# Designing an antibody Fv against the anti-sigma-B factor antagonist

The target is the anti-sigma-B factor antagonist of Staphylococcus aureus.

Target sequence: MNLNIETTTQDKFYEVKVGGELDVYTVPELEEVLTPMRQDGTRDIYVNLENVSYMDSTGLGLFVGTLKALNQNDKELYILGVSDRIGRLFEITGLKDLMHVNEGTEVE

Starting Fv, with its heavy chain (HC) and light chain (LC) each numbered sequentially: VH: EVQLVESGGGLVKPGGSLRLSCAASGFYIEVDPMHWVRQTPEKRLEWVATIRAVDGITYFPDSVKGRFTISRDNAKNSLYLQMNSLRAEDTAVYYCARLGLGYQYYGFNDQAVWGQGTTVTVSS VL: DIVMTQTPLSLSVTPGQPASISCKSSQRVEEVAGYTFLNWYLQKPGQSPQLLIYYASTRASGVPDRFSGSGSGTDFTLKISRVEAEDVGVYYCMQFQPSSITFGGGTKVEIK

Folding the sequences together gives this model.
Amino acid sequence: MNLNIETTTQDKFYEVKVGGELDVYTVPELEEVLTPMRQDGTRDIYVNLENVSYMDSTGLGLFVGTLKALNQNDKELYILGVSDRIGRLFEITGLKDLMHVNEGTEVE
Amino acid sequence: EVQLVESGGGLVKPGGSLRLSCAASGFYIEVDPMHWVRQTPEKRLEWVATIRAVDGITYFPDSVKGRFTISRDNAKNSLYLQMNSLRAEDTAVYYCARLGLGYQYYGFNDQAVWGQGTTVTVSS
Amino acid sequence: DIVMTQTPLSLSVTPGQPASISCKSSQRVEEVAGYTFLNWYLQKPGQSPQLLIYYASTRASGVPDRFSGSGSGTDFTLKISRVEAEDVGVYYCMQFQPSSITFGGGTKVEIK
């Protein structure tokens, strides 16, 4: 029950690459990474899910909370590398209208 | 409003089979792990099946593995439990549930939801 | 399987007084980043169970702050700082893993 999380701090944004399964057992690890980033008020966050093989509403909930925290500082959340399977979750829940999903996907 | 409604319980003889249904409303059953949990006459709660969101991978305790099958029909927003080779110890009230196994964040998927239960009695 | 043992089996509490429920596991309950995979549920009379506490110590949405959970490893506690009439019911702890979910035997809380 482990995520692979790689972080990079860029001038204008944080980049967070996630691999594995994103669920009730693993979301705590990602939340620990995202919490200081979403609260410092300095950068947008790009989360790359290309290596995420499973996600459920627990993962969606973390991203909604991260988006809300970012928006309080006029920053945005971008979700990249979303597969058709994971994209179905964003479509079904209507969350694609609330956050940037696969926008600016210039690098795989 | 979020609801789960079980049906299909009844009296069945040992060795028999029964299929339980669970109709969900107010949320999409496909986006959450879903579970069957039973409550014995002694009021103990026992987990009996899980189906994961989207990919549909399933888990069972050893006590029912090979006898019970969990499935869902996303178009009908419904969950099913097929119970075969029933035994007296399977007698219970069966709940379908979104257990709220964890993370509640900003209200998204923020509540456990249990149905009212359906009674299964396995008796000669 | 992990066995979850609750004590006491029942409590009779004067309104406004505290209550404490113990849950002990036969094996260490798993945790990640300090989040222990243990929940507490309340089943009120005539109702289905409802989530009170998740990750051992985090209150579910809408749960009053008089409820608190604590513990790690094998020893867990649910406390109610001042019991109210609406708190009557059976309390269950639950450990969870992908292939194993087990509940405690329950603790019935009643008002004197």

Every structure and binding effect described here is a computational prediction, not a measurement.

## 1. HC Y28K, HC D55F and HC G102F

These swaps are predicted to weaken binding greatly, so the starting design stays. In that design, HC Y28 rests against target I92, HC D55 meets target Y54, and HC G102 has no consistent partner. The variant cannot be placed reliably on the target, so its contacts offer no explanation.

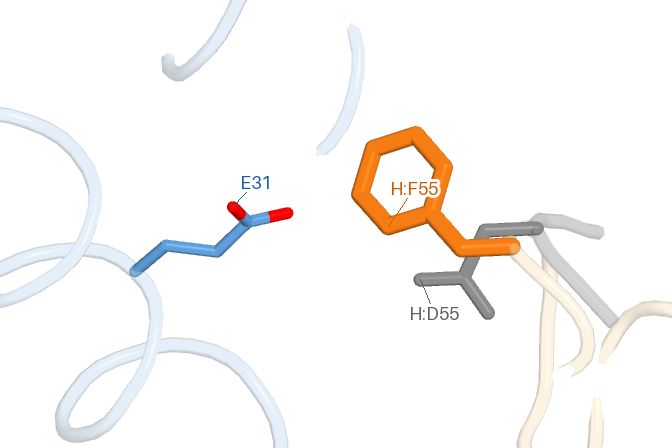
HC D55F near target E31, with the old binder overlaid on the new pose, the old side chain gray, the new one orange and the target blue. Throughout, dashed lines are the polar contacts of just the one model drawn; a bond that most other predictions lack is treated as absent in the text.

## 2. HC R52M, HC Y105S and HC N109H

Predicted affinity falls, and the variant is dropped. HC M52 still touches target Y54 but, being uncharged, loses arginine's salt bridge to target E21. HC S105 gains hydrogen bonds to the target backbone at G61 and G65, as HC H109 does at T58. These may be too little to repay the loss of the salt bridge and the tyrosine ring.

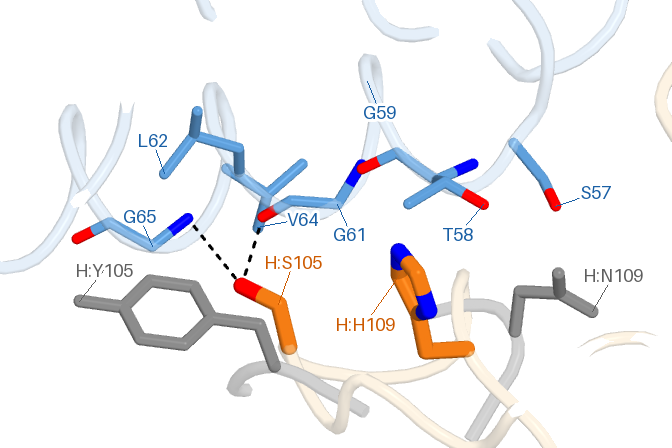
HC Y105S and HC N109H with target residues including T58, G61 and G65.

## 3. HC Y28F, HC D32N and LC F96H

Predicted binding is essentially unchanged, and the starting design stands. LC H96 keeps phenylalanine's contacts with target V24 and Y25, and its polar ring adds a hydrogen bond to Y25. HC N32 preserves the hydrogen bond to target S57, while the ring at HC 28 now only grazes target I92. Small gains and losses may cancel.

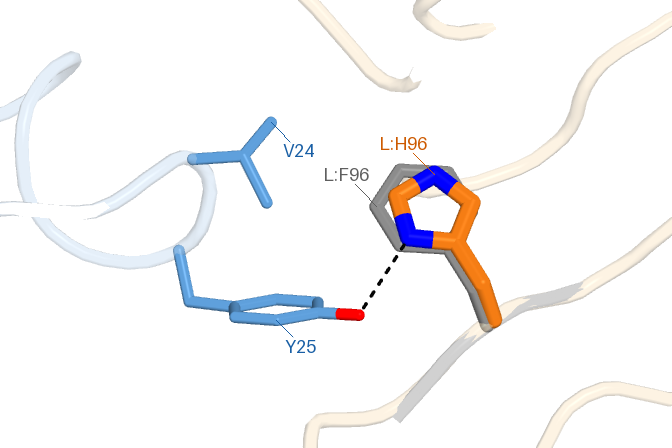
LC F96H beside target V24 and Y25.

## 4. HC P33N

The predicted effect is strongly negative, so proline stays. HC P33 sits against target D56, whereas asparagine hardly reaches target Y54 or D56. Packing is also lost between HC A53 and target Y54, and between LC Y55 and target V24. Proline's rigid ring probably supplies a fit that a short polar side chain cannot reproduce.

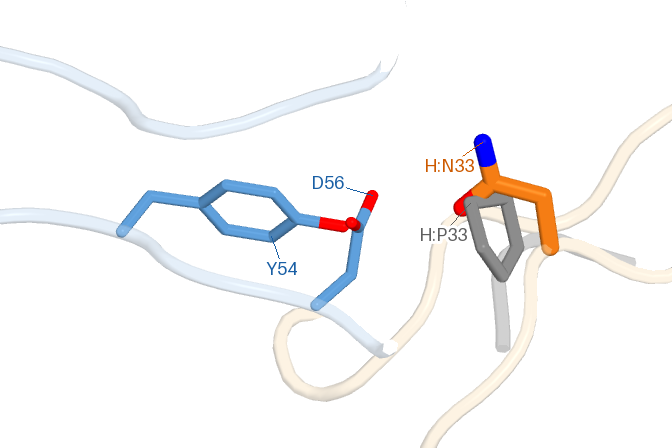
HC P33N with target Y54 and D56.

## 5. HC E30D, LC Y35V and LC F37S

Predicted binding is reduced, and nothing carries forward. HC D30 keeps the salt bridge to target R88 without glutamate's packing, and LC V35 still meets target P28. The contacts around target Y25 suffer more: LC S37 scarcely reaches it, LC F96 no longer rests on it, and the hydrogen bond from the LC Q97 backbone disappears. Loosening this cluster is a plausible cause.

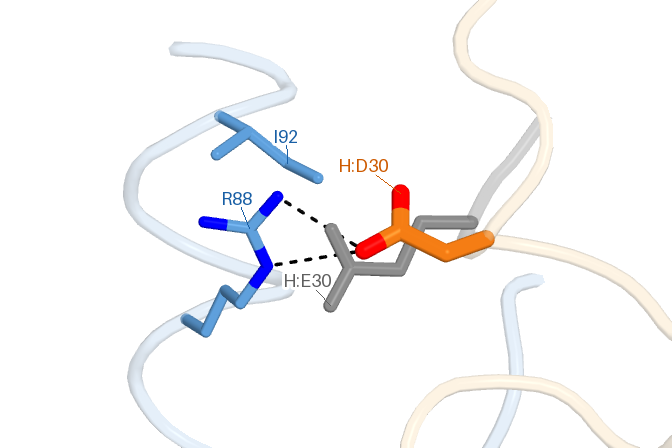
HC E30D with target R88 and I92.

## 6. HC Y106K

Predicted affinity rises slightly, making this the best design so far. Neither tyrosine nor lysine at this CDR-H3 position holds a steady contact with the target, and LC F37 loses touch with target M1. The contacts do not explain the gain.

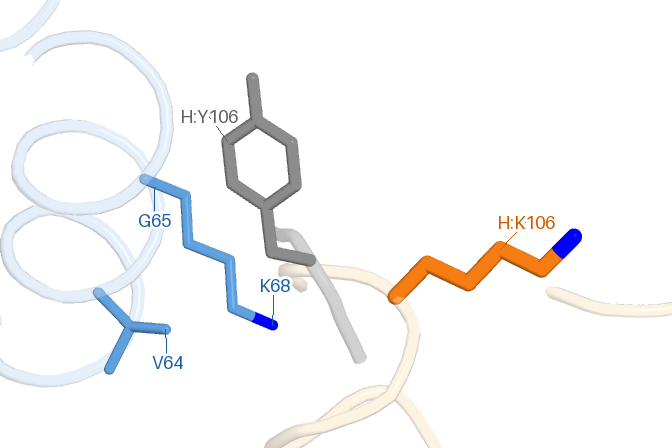
HC Y106K with target V64, G65 and K68.

## 7. HC L101M

The predicted effect is about neutral, so leucine stays. Both side chains lie against target V24, as suits hydrophobic residues of similar size. Elsewhere, LC A33 trades target P28 for E32, with no evident net benefit.

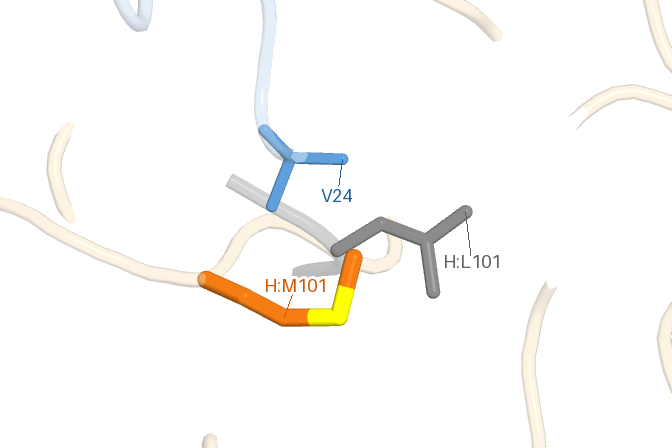
HC L101M beside target V24.

## 8. HC A53G, HC V54L and LC A33S

Predicted affinity hardly moves, and the swaps are left behind. HC G53 loses alanine's packing against target Y54 and D56 but keeps the backbone hydrogen bond to Y54, which needs no side chain. HC L54 retains target R85 and lets go of L89. LC S33 adds a hydrogen bond to target E32, perhaps offsetting those losses.

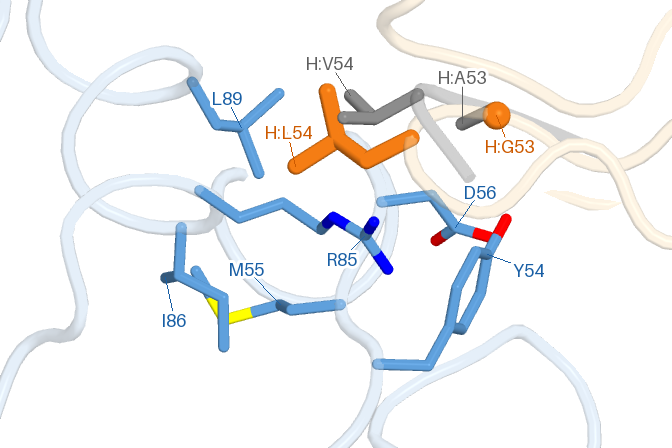
HC V54L and HC A53G with target residues including Y54, D56, R85 and L89.

## 9. HC D32H, HC Y103S and LC F96M

Predicted binding stays level with the best design so far, which is retained. HC Y103 lies across target V27, E31, G61 and L62, while serine merely brushes G61. LC M96 holds target Y25 but loses V24. Possibly in compensation, HC H32 keeps the hydrogen bond to target S57 while removing a negative charge close to target D56.

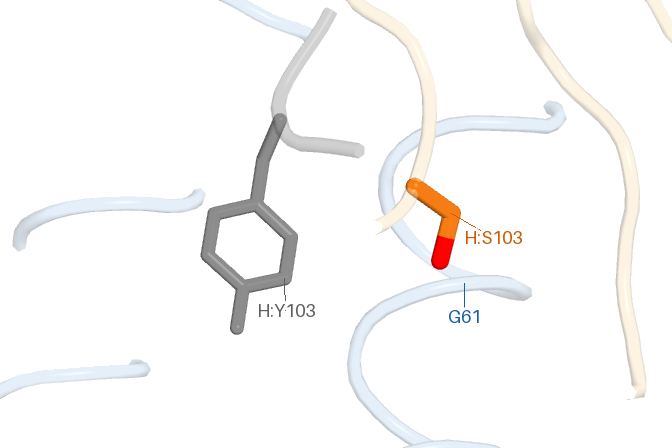
HC Y103S near target G61, with the old binder overlaid on the new pose.

## 10. HC E30L, HC Y105D and LC F96V

Predicted affinity falls sharply, and the variant is discarded. HC L30 still touches target I92 but cannot form glutamate's salt bridge to R88. The smaller LC V96 loses target V24 and most of its hold on Y25, and LC Y55 loses its hydrogen bond to the V24 backbone. A new salt bridge from HC D105 to target K68 apparently cannot make up the difference.

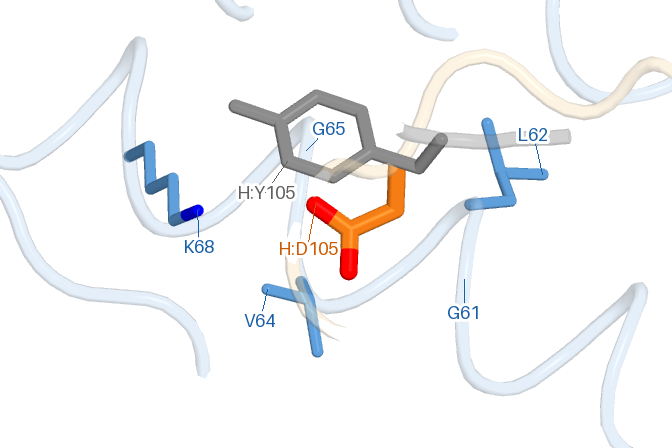
HC Y105D with target residues including G61, V64, G65 and K68.

## 11. HC Q104G, LC V32S and LC F96H

This combination is predicted to strengthen binding, and it joins HC Y106K in the best design so far. Where LC V32 only skims the surface, serine's hydroxyl makes hydrogen bonds to target E29 and the backbone of target Y25. LC H96 again bonds to Y25. HC 104 has no steady partner before or after, though HC N109 in the same loop now bonds to target S57.

Since LC F96H also appears in the neutral variant 3, the serine is a tempting explanation, but no swap here is tested alone.

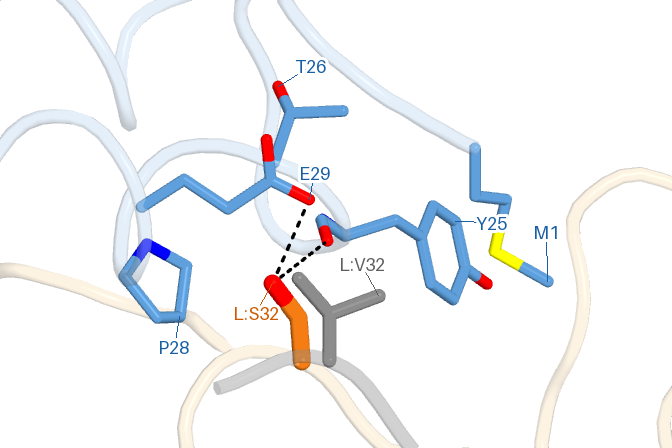
LC V32S with target residues including Y25, P28 and E29.

## 12. HC P33R, HC Y105W and LC Q97I

There is little change in predicted binding, and these swaps are not kept. HC R33 forms salt bridges with target D23 and D56 and touches Y25, which may compensate for losing proline as asparagine could not. HC W105 covers target V64, G65 and K68 just as tyrosine does, and LC I97 preserves the backbone hydrogen bond to target Y25. Meanwhile, HC Y103 shifts from target V27 and E31 to T58 and G61.

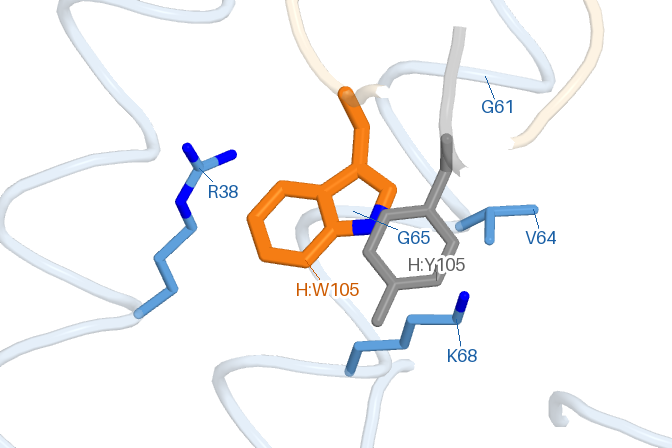
HC Y105W with target residues including V64, G65 and K68.

## 13. LC S32T, LC Y35K and LC Q97T

The predicted effect is slightly positive, and all three swaps enter the best design so far. LC T32 keeps the hydrogen bond to the target Y25 backbone and now rests against target E29 instead of bonding to it. LC K35 takes over tyrosine's contact with target P28, and LC T97 keeps its backbone bond to target Y25. Lysine's charge may suit this acidic target helix, although no salt bridge appears.

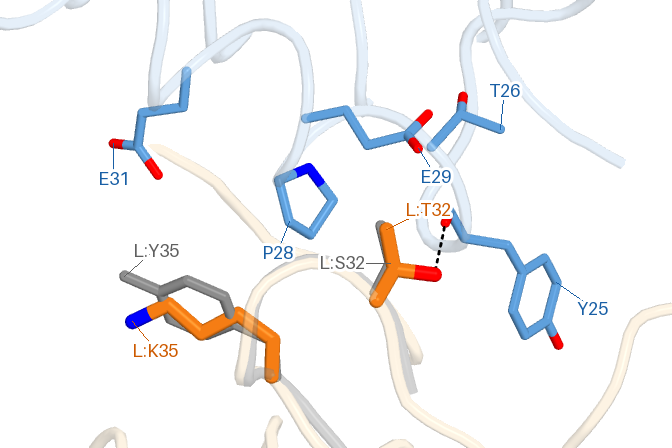
LC S32T and LC Y35K with target residues including Y25, P28 and E29.

## 14. HC K106Y, LC T32S and LC T97S

Predicted binding is slightly reduced, so the variant is set aside. LC S32 trades packing for a hydrogen bond to target E29, and LC S97 keeps the backbone bond to target Y25. The backbone of HC Y106 gains a hydrogen bond to target K68, but HC F108 loses target T93 and L95. The decline agrees with the small advantage of HC K106 in variant 6, though the LC swaps may contribute.

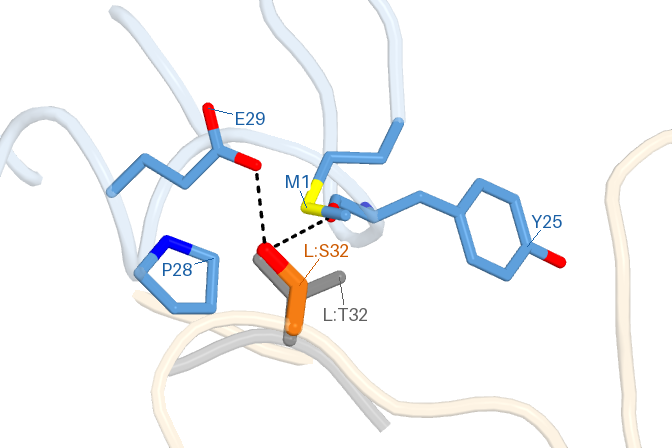
LC T32S with target M1, Y25, P28 and E29.

## The best design overall

Variant 13 ranks highest, with a confidently modelled interface and predicted binding far better than the start's. It differs from the start by HC Q104G and Y106K, and by LC V32T, Y35K, F96H and Q97T.

Final sequence: VH: EVQLVESGGGLVKPGGSLRLSCAASGFYIEVDPMHWVRQTPEKRLEWVATIRAVDGITYFPDSVKGRFTISRDNAKNSLYLQMNSLRAEDTAVYYCARLGLGYGYKGFNDQAVWGQGTTVTVSS VL: DIVMTQTPLSLSVTPGQPASISCKSSQRVEETAGKTFLNWYLQKPGQSPQLLIYYASTRASGVPDRFSGSGSGTDFTLKISRVEAEDVGVYYCMQHTPSSITFGGGTKVEIK

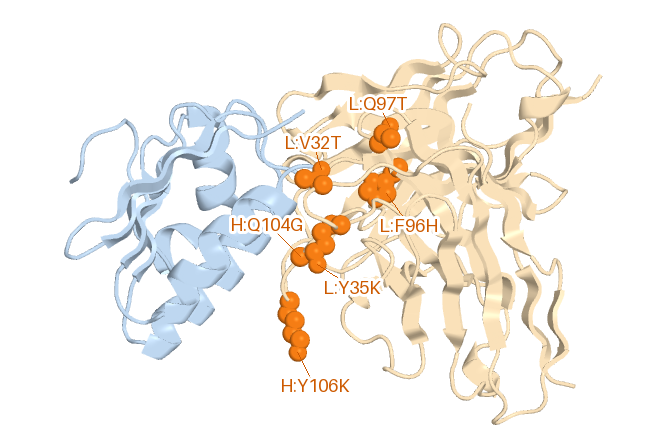
The final complex, with the target pale blue, the binder pale orange and the side chains that differ from the start as orange spheres.

## What this target wants from a binder

Around target V24, Y25 and P28, the predictions favor close packing backed by hydrogen bonds: rings at LC 37, 55 and 96, with histidine at 96 in the best design, and a small hydroxyl side chain at LC 32. LC 97 bonds through its backbone and accepts varied side chains.

In the heavy chain, they favor complementary charges, with HC E30 facing target R88 and HC R52 facing target E21. Hydrophobic or aromatic residues at HC 28, 31, 54 and 108 cover the patch formed by target L89, I92, T93 and L95, while HC 32 needs a hydrogen-bonding group for target S57. Proline suits HC 33, with arginine a possible alternative, and a large aromatic suits HC 105. Lysine has a slight edge over tyrosine at HC 106 despite lacking a steady contact.

The clearest swap to avoid is HC P33N. Variants that remove the salt bridges to target E21 or R88, put small residues at LC 37 or 96, or take the ring from HC 105 also have weaker predicted binding, though those changes are only seen in combination. A new polar contact does not reliably pay for disturbing an existing fit.